Engineer: The target is a Sel1 repeat family protein from Haemophilus.

Target sequence: MNKFKITVTTILLGLSLISVSTYTSAWTAEQSKIAAAMSDRLMQAVNEVEARNYSKAIEYAEPVANTPITEYNQEIVVMAQFFLGYSHLAKKNKKKAILWLQKACKNGHSDSCEMLENNKK

Starting minibinder: VRERRRRRYREVAEAYREFRRALAESEGGDGSAEQRDRPRRLFARFFKFLLALFAENREEIADLL

Structure prediction before any mutation:
Amino acid sequence: MNKFKITVTTILLGLSLISVSTYTSAWTAEQSKIAAAMSDRLMQAVNEVEARNYSKAIEYAEPVANTPITEYNQEIVVMAQFFLGYSHLAKKNKKKAILWLQKACKNGHSDSCEMLENNKK
Amino acid sequence: VRERRRRRYREVAEAYREFRRALAESEGGDGSAEQRDRPRRLFARFFKFLLALFAENREEIADLL
């Protein structure tokens, strides 16, 4: 039972009961600009996946996934790490995909942890 | 199946645009509490839709075990 798995899943459930503002309520103007820039890159990566351009999707998401995690950016960094795992799997690069899914799992993405567990023989 | 994923993608794109619009308005606005708080709320909404879209992508990954 990894606390980071619960964090990602709990945010989804918490949005139905409690506003997300409990972990983003202290945004400064600087933190808003950083979050916007990371969201822009992640959205570009999402758009490239929809076009099946996985190499470009990786290019856009990798800087976000490599950003040091803070209390203000954890969820988007973790989502970028999962997204890299997904994109590398789509390219059949299983070794790199596992590395990125491991990072996402360590940082609280429960779906990544489940996928890694199911991948073990 | 494909229609549900396309709907999720459209929701993400719309929420993203609303977040960016609210952020631009807060930079050009008079600094009211509502204008400063709205981008934060719309970011949370955008993130919620991202989570839903990524849940659809999880099914595609399951076949790549």

Analyst: All structures and binding changes here are computed predictions, not measurements.

Engineer: The first trial is L23E, on the binder's first helix, where Leu23 only grazes the target's Ser32 and Ala36. What happens?

Analyst: Predicted affinity holds about level, so the starting sequence remains the working design. Glu23 rests against Ala36, and this marginal contact apparently tolerates a charge.

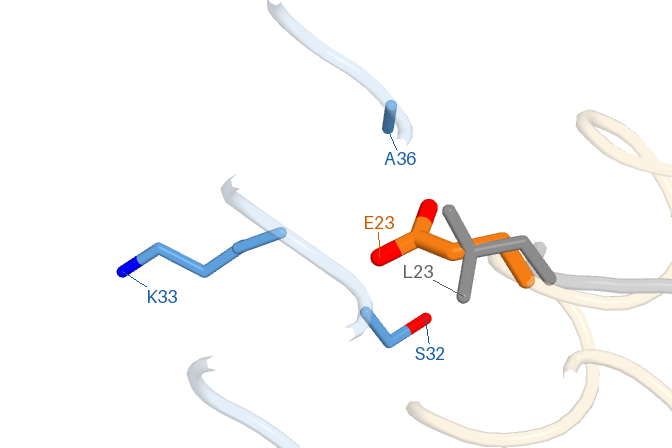
L23E near the target's Ser32, Lys33 and Ala36, with the old side chain gray, the new one orange and target residues blue. These views use one predicted model apiece and draw its polar contacts as dashes; the discussion ignores those that don't recur across predictions.

Engineer: What about Y9F with F47Y? Tyr9 touches the target's Val46, Asn47 and Glu50, hydrogen-bonding to Asn47. Phe47, on the second helix, meets its Glu75 and Met79.

Analyst: Computed binding barely moves, and neither mutation is kept. Phe9 loses Asn47 but retains its other neighbors, while Tyr47 keeps the old contacts. Preserving both rings may be enough.

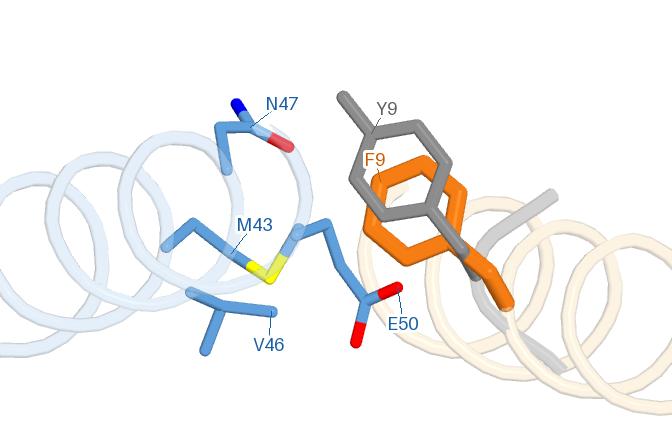
Y9F beside the target's Met43, Val46, Asn47 and Glu50.

Engineer: E60K reverses a charge on the second helix, where Glu60 hydrogen-bonds to the target's Tyr86.

Analyst: It is expected to make little difference and is set aside. Lys60 finds no lasting partner, suggesting that the hydrogen bond contributes little.

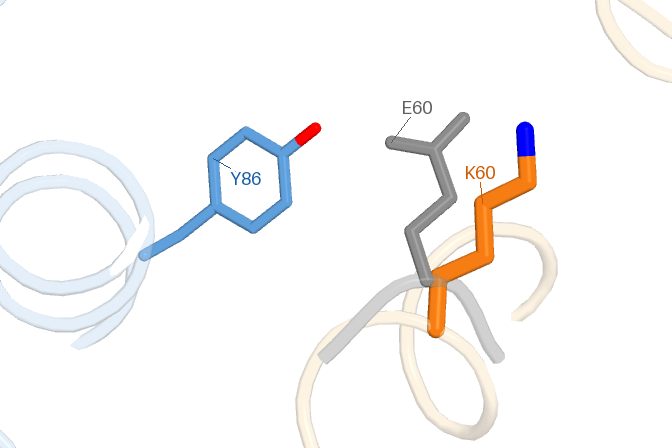
E60K near the target's Tyr86.

Engineer: How about Y16N with L64M? Tyr16 lies against the target's Ser39, Asp40 and Met43, hydrogen-bonding to Asp40. Leu64, late in the second helix, touches its Leu89.

Analyst: The pair is predicted to weaken binding and is dropped. Asn16 hydrogen-bonds to Ser39 and touches Met43 but loses Asp40, while Met64 reaches Leu89 and Ala90. Losing the broad ring could be the cost, though neither mutation is tried alone.

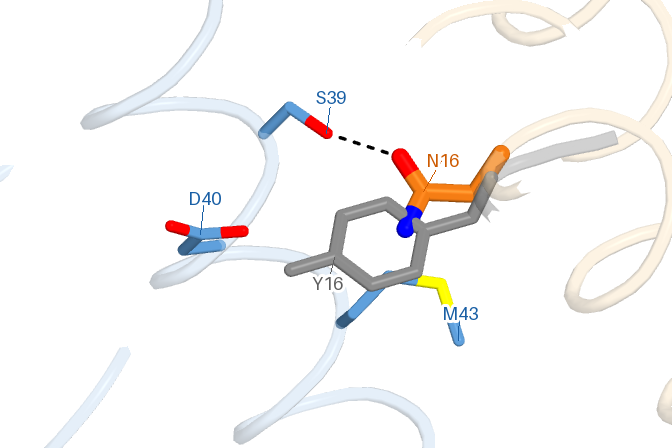
Y16N beside the target's Ser39, Asp40 and Met43.

Engineer: And Y9F alone, removing the hydroxyl from the ring that hydrogen-bonds to the target's Asn47?

Analyst: Computed binding is essentially unchanged, so Tyr9 stays. Phe9 sits against the target's Val46, Asn47 and Glu50 without that bond, so the hydroxyl looks dispensable.

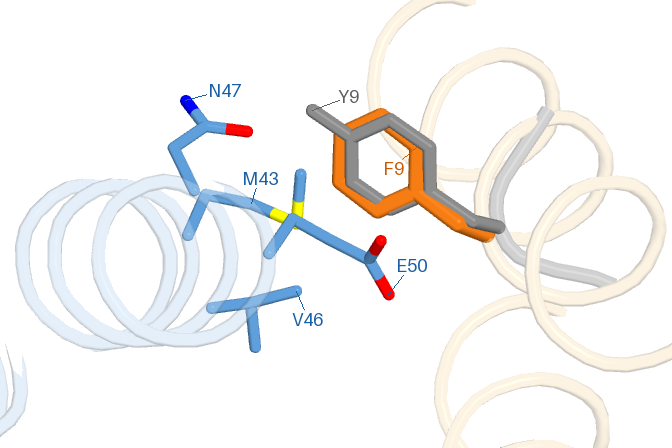
Y9F with the target's Met43, Val46, Asn47 and Glu50.

Engineer: Next is F19I, on the first helix. Phe19 leans on the target's Trp27 and Ala36.

Analyst: Predicted affinity falls, and Phe19 stays. Ile19 makes no persistent target contact. It is still hydrophobic, but its shorter, branched shape probably cannot reach as the ring does.

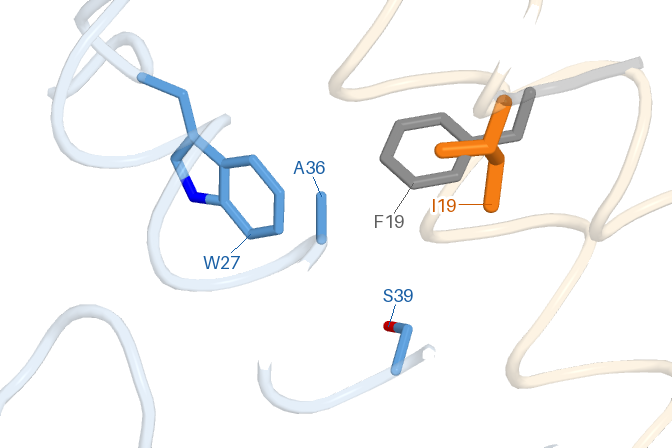
F19I near the target's Trp27, Ala36 and Ser39.

Engineer: What if F19Q replaces that same ring against the target's Trp27 and Ala36?

Analyst: Computed binding drops sharply, with no reliable placement of the binder, so it is discarded. Glutamine gives up both the ring and the nonpolar character, which may explain why it fares worse than isoleucine.

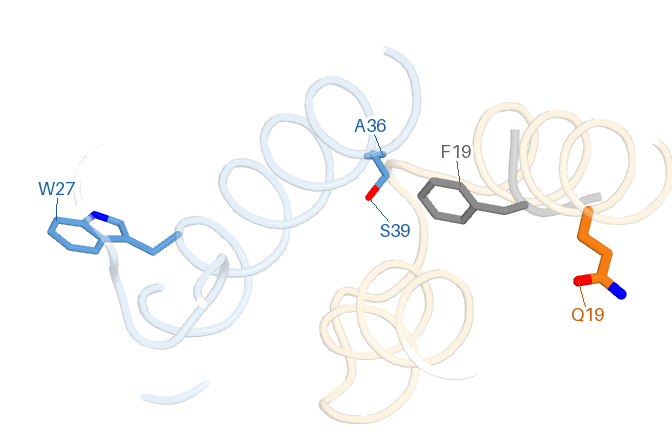
F19Q near the target's Trp27, Ala36 and Ser39.

Engineer: E27L is in the loop between the binder's helices. Glu27 has no regular contact with the target.

Analyst: This is expected to hurt badly, and Glu27 stays. The predicted complex becomes uncertain, and the contacts don't explain why.

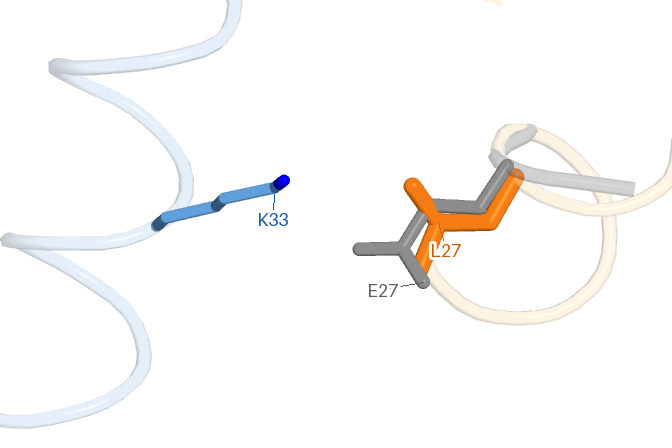
E27L, in an overlay, near the target's Lys33.

Engineer: How does R20L fare? Arg20, on the first helix, forms a salt bridge with the target's Asp40.

Analyst: Predicted affinity falls steeply, with no dependable binding arrangement, so Arg20 is retained. Leucine cannot pair with a carboxylate, and that charge pair plausibly helps position the helix.

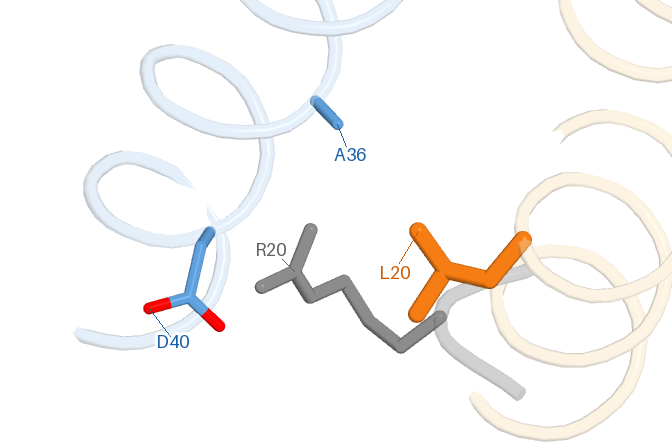
R20L near the target's Ala36 and Asp40.

Engineer: Now G31Y with L50V. Gly31, in the loop, has no stable target contact. Leu50, on the second helix, touches the target's Leu42 and Met79.

Analyst: Together they are predicted to strengthen binding, and both enter the working design. The binder shifts, and Val50 meets the target's Val46, Met79 and Phe83, while Tyr31 has no settled partner. A smaller hydrophobic side chain may seat the helix better, but the two contributions cannot be separated.

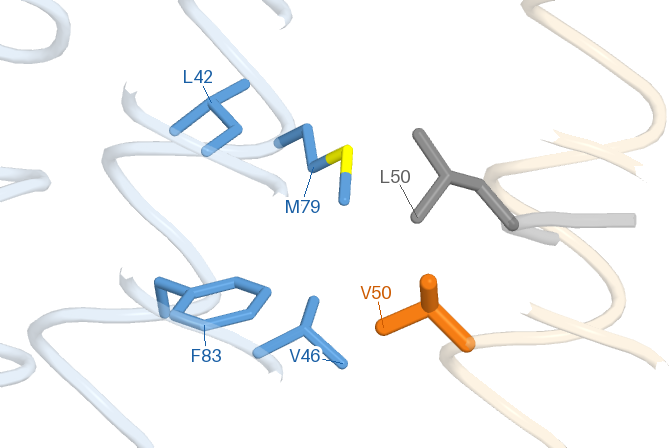
L50V among the target's Leu42, Val46, Met79 and Phe83.

Engineer: What about R40I with L65K? Arg40, on the second helix, now touches the target's Trp27 and Tyr72 and hydrogen-bonds to the backbone of its Glu71. The terminal Leu65 touches its Leu89 and Asn119.

Analyst: Computed binding goes far down, the binder's position becomes unclear, and both are dropped. Isoleucine cannot make arginine's side-chain hydrogen bond, and lysine brings charge to a partly greasy patch. Either could be responsible.

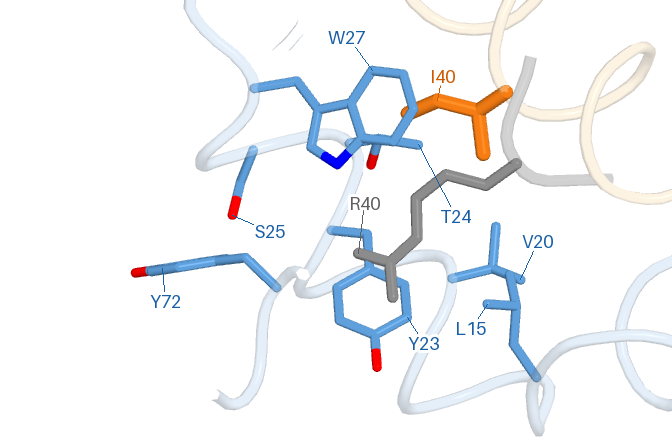
R40I with target residues including Thr24, Ser25, Trp27 and Tyr72.

Engineer: Then D63T, near the end of the second helix, where Asp63 just brushes the target's Lys92?

Analyst: It is expected to hurt, so Asp63 stays. Thr63 has no consistent target contact, and the distant salt bridge from the binder's Arg5 to the target's Glu50 disappears. Weaker attraction to Lys92 or threonine's poorer fit in helices might contribute.

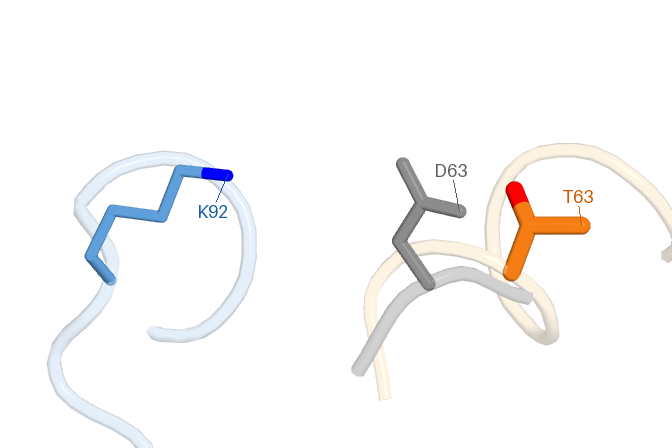
D63T near the target's Lys92.

Engineer: F54L changes a second-helix residue lying against the target's Val49, Phe82, Phe83 and Tyr86.

Analyst: Predicted affinity rises, and Leu54 joins the working design. It loses Val49 but keeps the aromatic neighbors, while the binder's Tyr16 gains a hydrogen bond to the backbone of the target's Ser39. A more compact hydrophobic group may fit more easily among those rings.

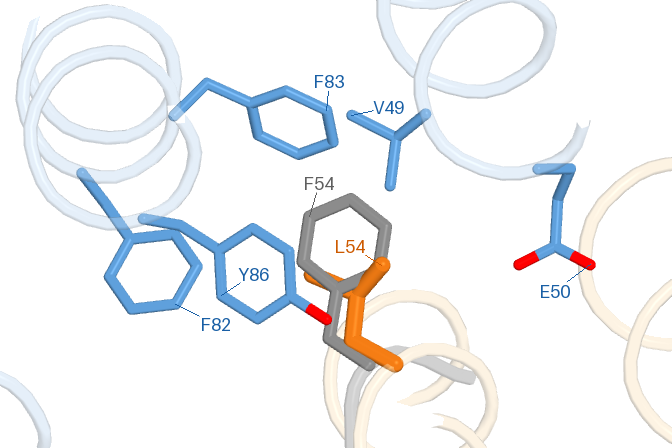
F54L among the target's Val49, Glu50, Phe82, Phe83 and Tyr86.

Engineer: And I61L, further along that helix? Ile61 contacts the target's Tyr86, Leu89 and Ala90.

Analyst: Computed binding goes up, so it is carried forward. Leu61 has the same partners, but the binder's Arg58 now lies against the target's Phe82, Tyr86 and Met115. Moving the branch away from the backbone may favor the helix and let neighbors settle.

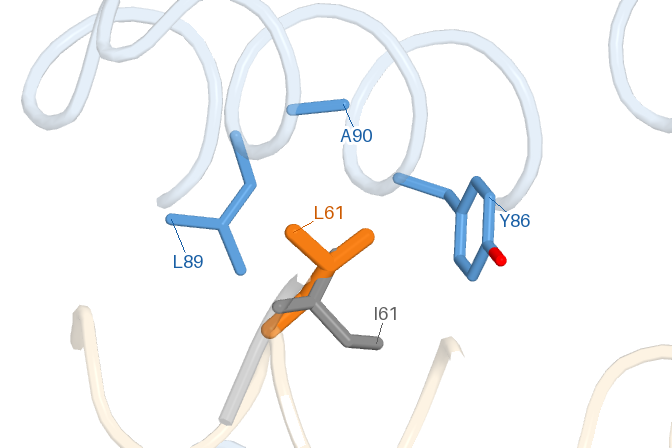
I61L beside the target's Tyr86, Leu89 and Ala90.

Engineer: What about R36L with L51G, both on the second helix? Arg36 has a backbone hydrogen bond with the target's Trp27. Leu51 touches its Phe82, His109 and Asp111.

Analyst: The combination is predicted to weaken binding and is left out. Leu36 lies against the target's Trp27, Thr28 and Ser32, and Gly51 scarcely reaches its Met79. The binder shifts, and its Tyr16 loses hydrogen bonds to the target's Ser39 and Asp40, which may outweigh the new packing.

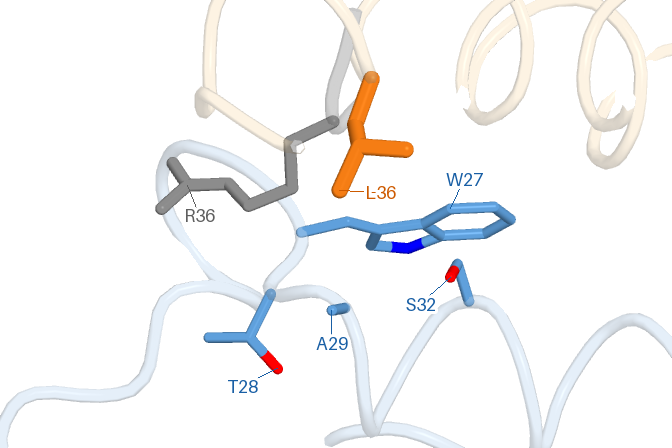
R36L, in an overlay, near the target's Trp27, Thr28, Ala29 and Ser32.

Engineer: And R36L alone, at that backbone hydrogen bond with the target's Trp27?

Analyst: Predicted affinity falls a long way, so Arg36 stays. Leu36 makes the same new contacts, the binder again shifts, and Tyr16 loses the same bonds. Leucine here seems to draw the binder into a poorer arrangement. The contacts don't explain why the loss is smaller alongside L51G.

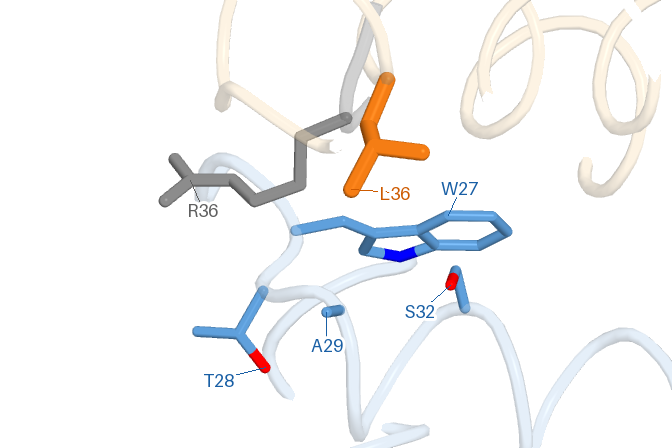
R36L alone, in an overlay, with the target's Trp27, Thr28, Ala29 and Ser32.

Engineer: Which design is best overall?

Analyst: The one carrying G31Y, L50V, F54L and I61L, which is predicted to bind far better than the start, with a confidently modelled interface.

Final sequence: VRERRRRRYREVAEAYREFRRALAESEGGDYSAEQRDRPRRLFARFFKFVLALLAENREELADLL

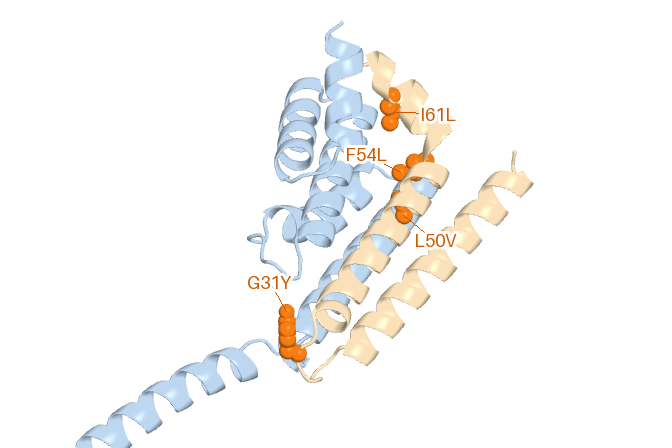
The final complex, with the target pale blue, the binder pale orange and side chains that differ from the start as orange spheres.

Engineer: What does this target want from a binder?

Analyst: The predictions favor compact hydrophobic side chains along the second helix. The binder's Val50 meets the target's Val46, Met79 and Phe83, Leu54 meets its Val49, Phe83 and Tyr86, and Leu61 meets its Tyr86, Leu89 and Ala90. Val50 shares its credit with Tyr31, which ends up against the target's Thr24 and Ser25.

On the first helix, they favor an aromatic ring at position 19 and Arg20 paired with the target's Asp40. The binder's Arg36, Glu27 and Asp63 are also worth keeping, as, less certainly, are Tyr16, Arg40 and Leu65, which change only in paired trials. The Tyr9 hydroxyl and the Glu60 hydrogen bond appear optional in the starting design.

Avoid isoleucine or glutamine at position 19, and avoid adding hydrophobic residues indiscriminately: leucine at binder position 20, 27 or 36 is predicted to weaken binding greatly.